# Minibinder variants against an arylsulfate sulfotransferase

The target is an arylsulfate sulfotransferase from the Rhizobium/Agrobacterium group, possibly just one domain of it.

Target sequence: MIRKRSITLHGHRTSFSVEDPFLDELKTIARKRGLSFAALIAEIDESRPLDSNLSSALRLFVLREFKQAVEEAEEKVLERPAEANVQRNPVS

Starting design: SNAEALRAVKAQKEEVKKTGAKPVDQALIAFLDVMIEKIEALDERGLSSNSPKAKEIYKALAEAFAKFAKLLGQAKSKTSKELLKVLREIANQ

The starting design is a helical minibinder of 93 residues that cannot be placed on the target with confidence. All structures here are computed, and every gain, loss or tie is an estimate rather than a measurement. Residues belong to the binder unless assigned to the target.

## 1. Ala60Ser/Ala64Ser

Ala60Ser/Ala64Ser is disfavored by the calculation, so the starting design stays. Serine is more polar than alanine and less suited to helices, which may unsettle helix 3. Neither design has a reliable pose, so contacts offer no explanation.

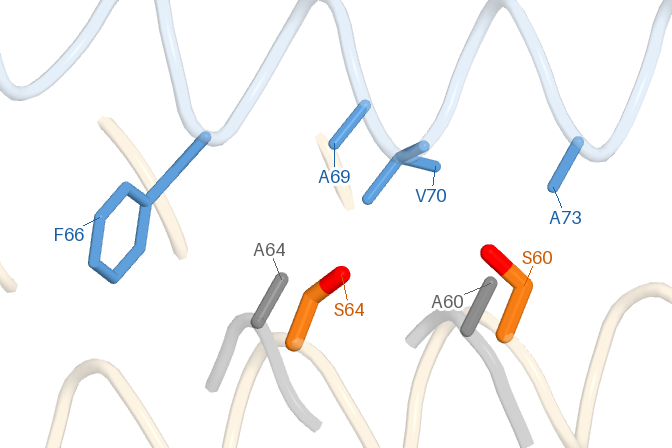
Ala60Ser/Ala64Ser beside target Phe66, Ala69, Val70 and Ala73, with old side chains gray, new ones orange and target residues blue. Throughout, dashed lines are the polar contacts of just the one model drawn; the text follows the consensus of the predictions, so the two can differ.

## 2. Val34Phe/Phe68Val

Predicted affinity rises with Val34Phe/Phe68Val, which becomes the best design so far. A pose now emerges: Phe34 on helix 2 lies against target Lys67, Val70 and Glu71, while Val68 on helix 3 meets target Leu63 and Phe66. The new ring plausibly covers the target's valine and the carbon stems of its charged neighbors, though neither mutation can be credited alone.

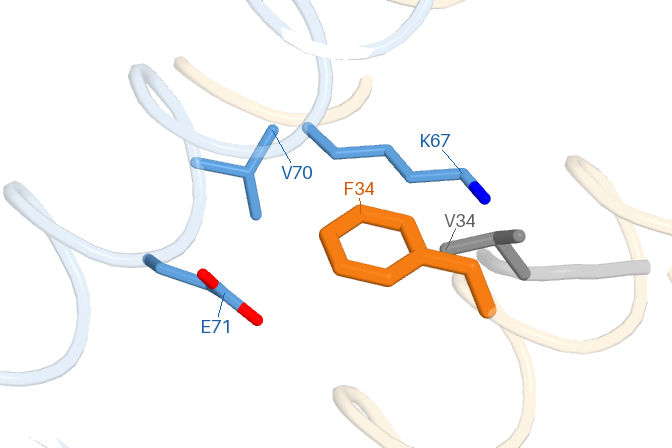
Val34Phe with target Lys67, Val70 and Glu71.

## 3. Lys67Arg

Lys67Arg leaves predicted affinity about level and is not kept. Both side chains reach from helix 3 to target Phe66, and arginine adds a salt bridge to target Glu25. That pairing may only repay the cost of taking the charges out of water.

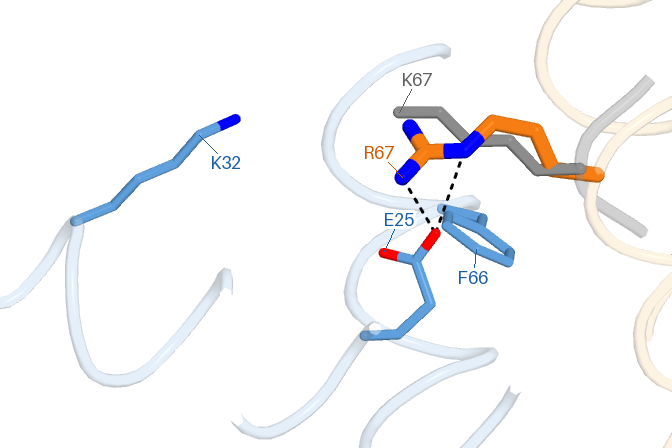
Lys67Arg with target Glu25, Lys32 and Phe66.

## 4. Phe34Asp/Leu71Met

Phe34Asp/Leu71Met is predicted to impair binding and is dropped. Asp34 forms a salt bridge with target Lys67 but gives up the ring's contact with target Val70 and Glu71. On helix 3, Met71 retains leucine's contacts with target Pro21, Phe22 and Phe66 and adds target Val62. Lost aromatic packing seems the likelier cause, although the mutations are not separated.

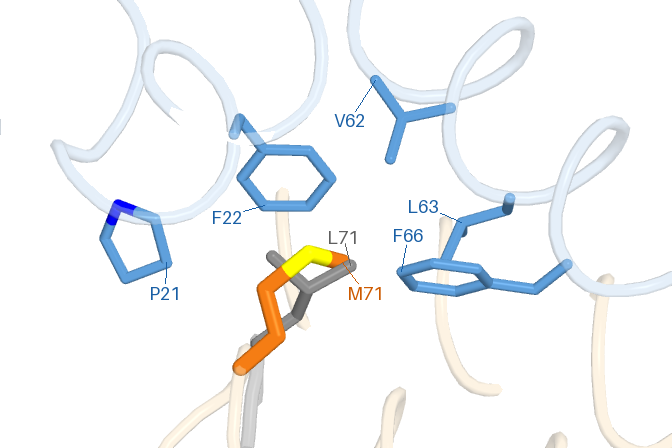
Leu71Met with target Pro21, Phe22, Val62 and Phe66.

## 5. Arg45Lys/Lys53Leu

Predicted affinity falls with Arg45Lys/Lys53Leu, and neither is retained. Lys45 on helix 2 still touches target Leu78, without arginine's close approach to the like charge of target Arg80. Position 53 on helix 3 stays against target Val77. Glu56 loses that valine, while Ile57 gains target Ala73. These mixed shifts do not clearly explain the decline.

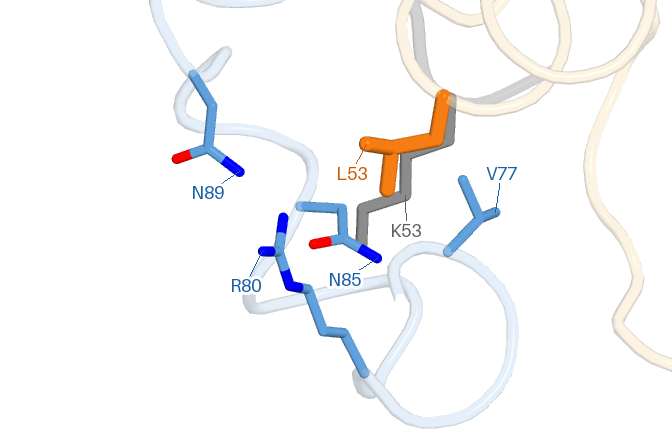
Lys53Leu near target Val77 and Arg80, with the old binder superimposed on the new pose.

## 6. Lys38Thr/Arg45Asp

The calculation disfavors Lys38Thr/Arg45Asp, so it is set aside. Lys38 on helix 2 forms salt bridges with target Glu71 and Glu74, whereas the short threonine only grazes target Val70 and Glu74. Asp45 has no stable partner. Phe31 gains target Phe66, but removing positive charge and adding an acid near the glutamates probably costs more.

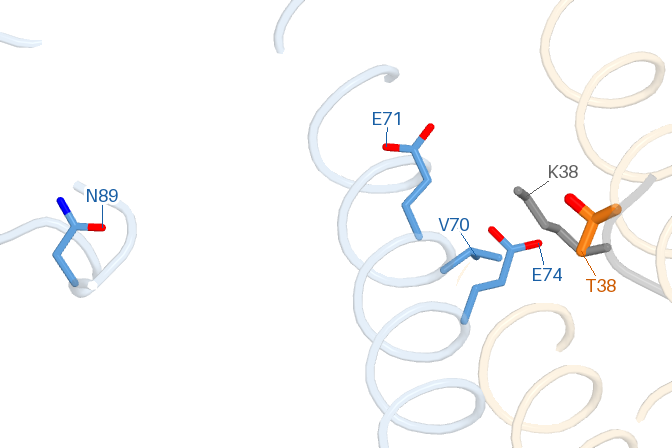
Lys38Thr with target Val70, Glu71 and Glu74.

## 7. Ile57His/Lys67Phe

Ile57His/Lys67Phe lowers predicted affinity and is discarded. On helix 3, His57 keeps isoleucine's contact with target Glu74 but loses target Val77, as does Glu56. Phe67 still meets target Phe66, which gains Ala64 but loses Val68 and Ile57's more distant helix-mate Leu71. Although Lys38 picks up target Val70, the rearranged packing along helix 3 may fit less well.

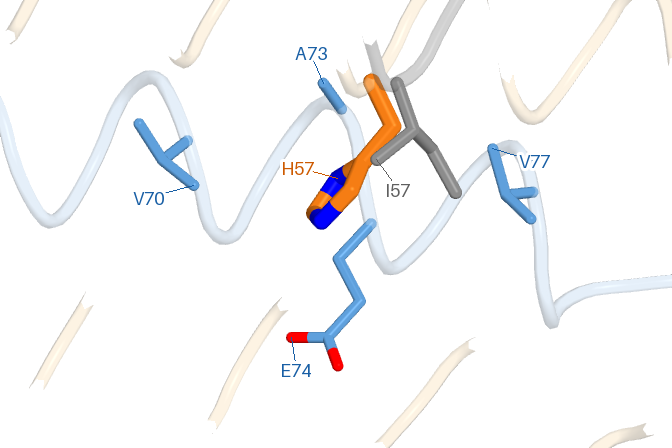
Ile57His with target Val70, Ala73, Glu74 and Val77.

## 8. Ala27Leu/Leu71Ile

Ala27Leu/Leu71Ile is predicted to improve binding, and both mutations carry forward. Ala27 on helix 2 hardly reaches target Leu63, while the longer leucine rests against target Arg59 and Leu60. Ile71 preserves the contacts with target Pro21, Phe22 and Phe66. Added nonpolar surface at 27 is a plausible explanation, but isoleucine's different branching could also contribute.

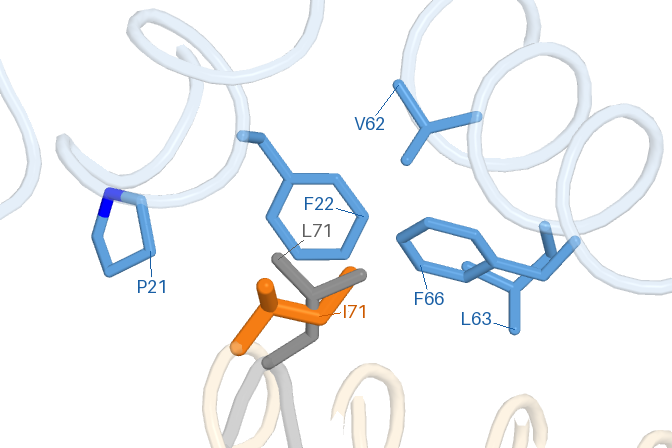
Leu71Ile with target Pro21, Phe22 and Phe66.

## 9. Arg45Leu

The calculation is essentially indifferent to Arg45Leu, so arginine stays. In the best design so far, Arg45 touches target Leu78 and forms a salt bridge with target Glu74. Leucine keeps only the nonpolar contact, suggesting that this bridge is dispensable.

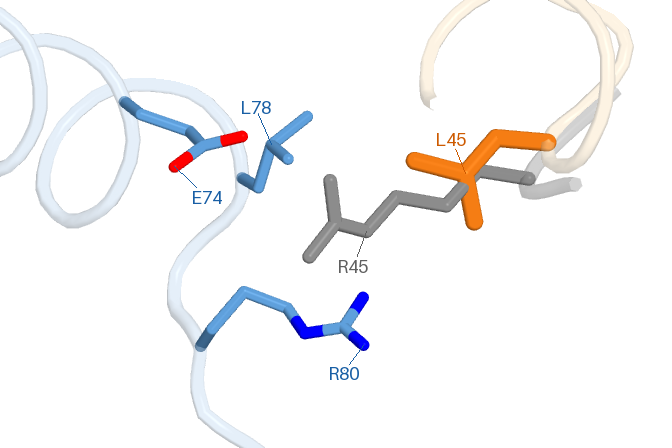
Arg45Leu with target Glu74, Leu78 and Arg80.

## 10. Leu61Val/Val68Phe

Leu61Val/Val68Phe is favored by the calculation and becomes the best design so far. Shortening residue 61 on helix 3 leaves little contact with target Val70, which Ala60 also loses. The restored Phe68 meets target Leu63 and Phe66, as valine does, and Phe31 gains target Phe66. The larger ring may fill this hydrophobic patch better, hinting that design 2 advances despite its valine.

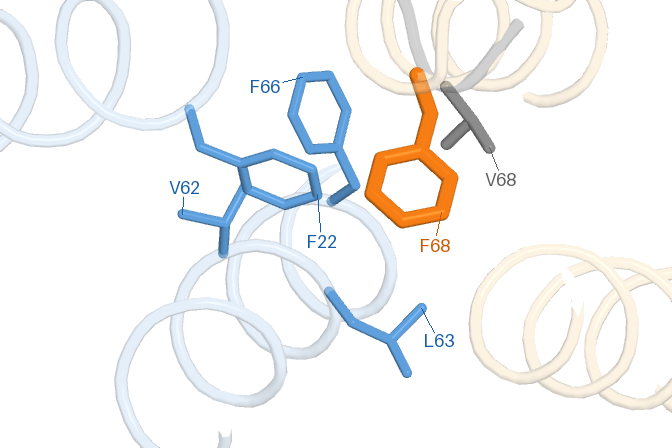
Val68Phe with target Phe22, Val62, Leu63 and Phe66.

## 11. Ala64Ile

Predicted affinity holds roughly steady with Ala64Ile, which is not adopted. Alanine only brushes target Phe66 and Val70, while isoleucine packs against both and target Ala69. There is room for a larger side chain, but the extra contact brings no evident benefit.

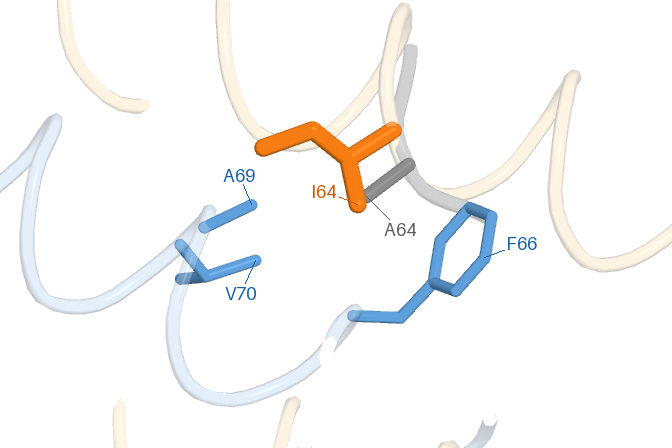
Ala64Ile with target Phe66, Ala69 and Val70.

## 12. Leu72Val

With Leu72Val, predicted affinity rises, and the mutation is kept. This helix 3 residue largely withdraws from target Phe22, while Val24 on helix 2 comes into contact with that ring and Leu27 loses target Leu63. The smaller side chain may let its neighbors settle more comfortably around the ring.

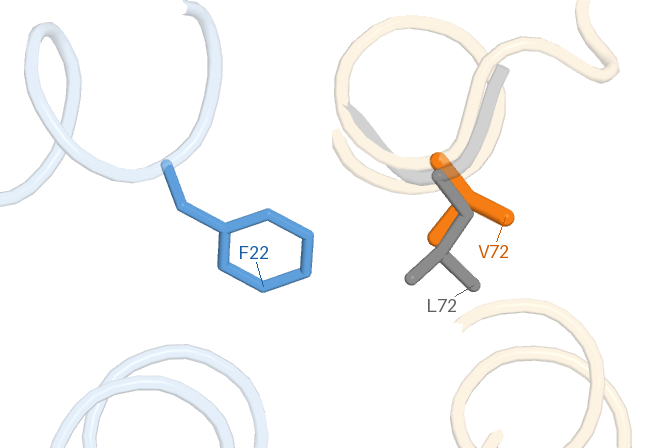
Leu72Val with target Phe22.

## 13. Val61Tyr/Ile71Arg

Predicted affinity falls sharply with Val61Tyr/Ile71Arg, so design 12 stands. Tyr61 makes fuller contact with target Val70 and hydrogen-bonds to target Glu74. Arg71 forms a salt bridge with target Glu25 but loses target Phe66.

Elsewhere, Lys38 loses its packing against target Glu71 and Glu74, and Phe31 leaves target Lys67, although Ile57 and Val72 gain contacts. Charge in the hydrophobic site at 71, crowding by tyrosine, or both could outweigh the new polar bonds.

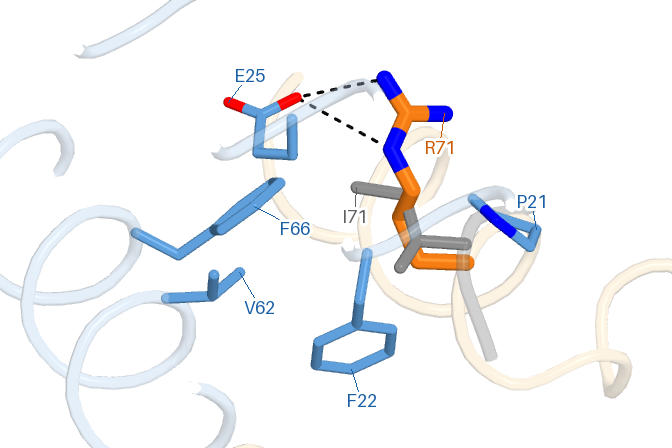
Ile71Arg with target Pro21, Phe22, Glu25 and Phe66.

## 14. Lys53Glu

Lys53Glu is predicted to leave binding much the same and is not carried forward. Glutamate maintains contact with target Val77 and, along with Ile57, reaches target Leu78. Tolerance of this reversal suggests that the sign of the charge matters little here.

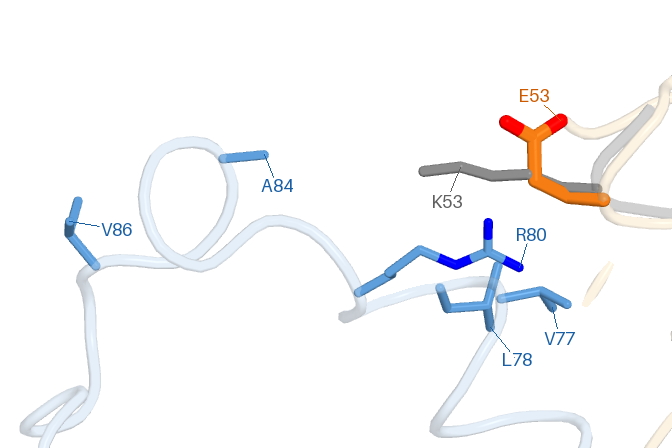
Lys53Glu with target Val77, Leu78 and Arg80.

## 15. Phe68Leu/Ile71Leu

Phe68Leu/Ile71Leu is disfavored by the calculation and dropped. Phe68 spans target Phe22, Leu63 and Phe66, but leucine reaches only the last. Leu71 loses target Glu25, and Val24 loses target Phe22. Both replacements remain hydrophobic, so size and shape appear to matter in this patch.

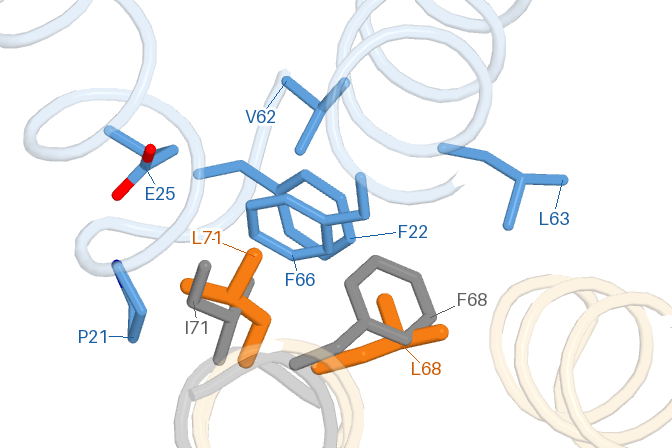
Phe68Leu/Ile71Leu with target Pro21, Phe22, Glu25, Leu63 and Phe66.

## 16. Leu27Phe/Lys53Met

Leu27Phe/Lys53Met is predicted to impair binding and is not kept. Phe27 holds target Arg59 but exchanges target Phe22 for Leu60, while Met53 stays on target Val77. Val24 gains target Glu19, and Val72 gains target Phe22. The ring may be too bulky, or position 53 may prefer a charged residue; the contacts do not settle it.

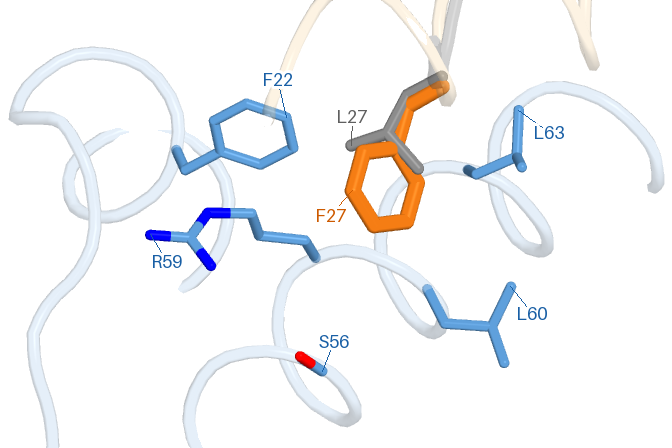
Leu27Phe with target Phe22, Arg59, Leu60 and Leu63.

## The best design and what this target favors

Design 12 is the best overall, with a confidently modelled interface and predicted binding far better than the start. It carries Ala27Leu/Val34Phe/Leu61Val/Leu71Ile/Leu72Val.

Final sequence: SNAEALRAVKAQKEEVKKTGAKPVDQLLIAFLDFMIEKIEALDERGLSSNSPKAKEIYKAVAEAFAKFAKIVGQAKSKTSKELLKVLREIANQ

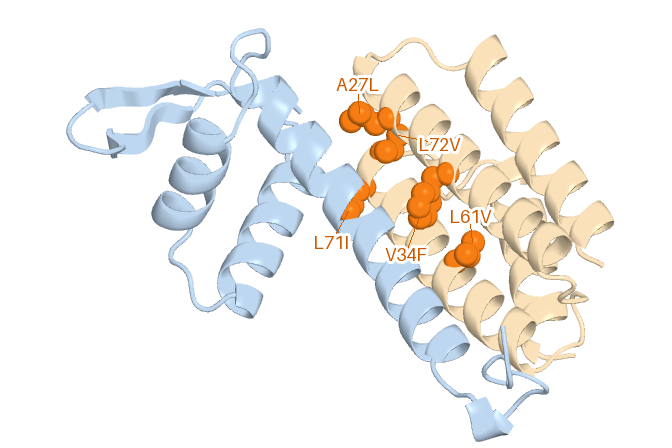
The final complex, with the target pale blue, the binder pale orange and side chains that differ from the start as orange spheres.

The predictions favor a fitted hydrophobic face around target Phe22, Leu63 and Phe66: aromatic Phe31 and Phe68, with aliphatic Val24, Leu27 and Ile71. Beside them, valine is preferred to leucine at 72. Further along, they favor an aromatic residue at 34 over target Val70 and a long, positive side chain at 38 for target Glu71 and Glu74, with Ile57 packed nearby. Only the gain at 72 is isolated; the other preferences rest on paired mutations or modelled contacts.

The edge near target Val77 and Leu78 tolerates leucine at 45 or glutamate at 53, and extra bulk at 64 or a salt bridge from 67 adds little. The predictions argue against trading nonpolar packing at 34 or 71 for a salt bridge, removing the positive charges at 38 and 45 together, or putting leucine at both 68 and 71.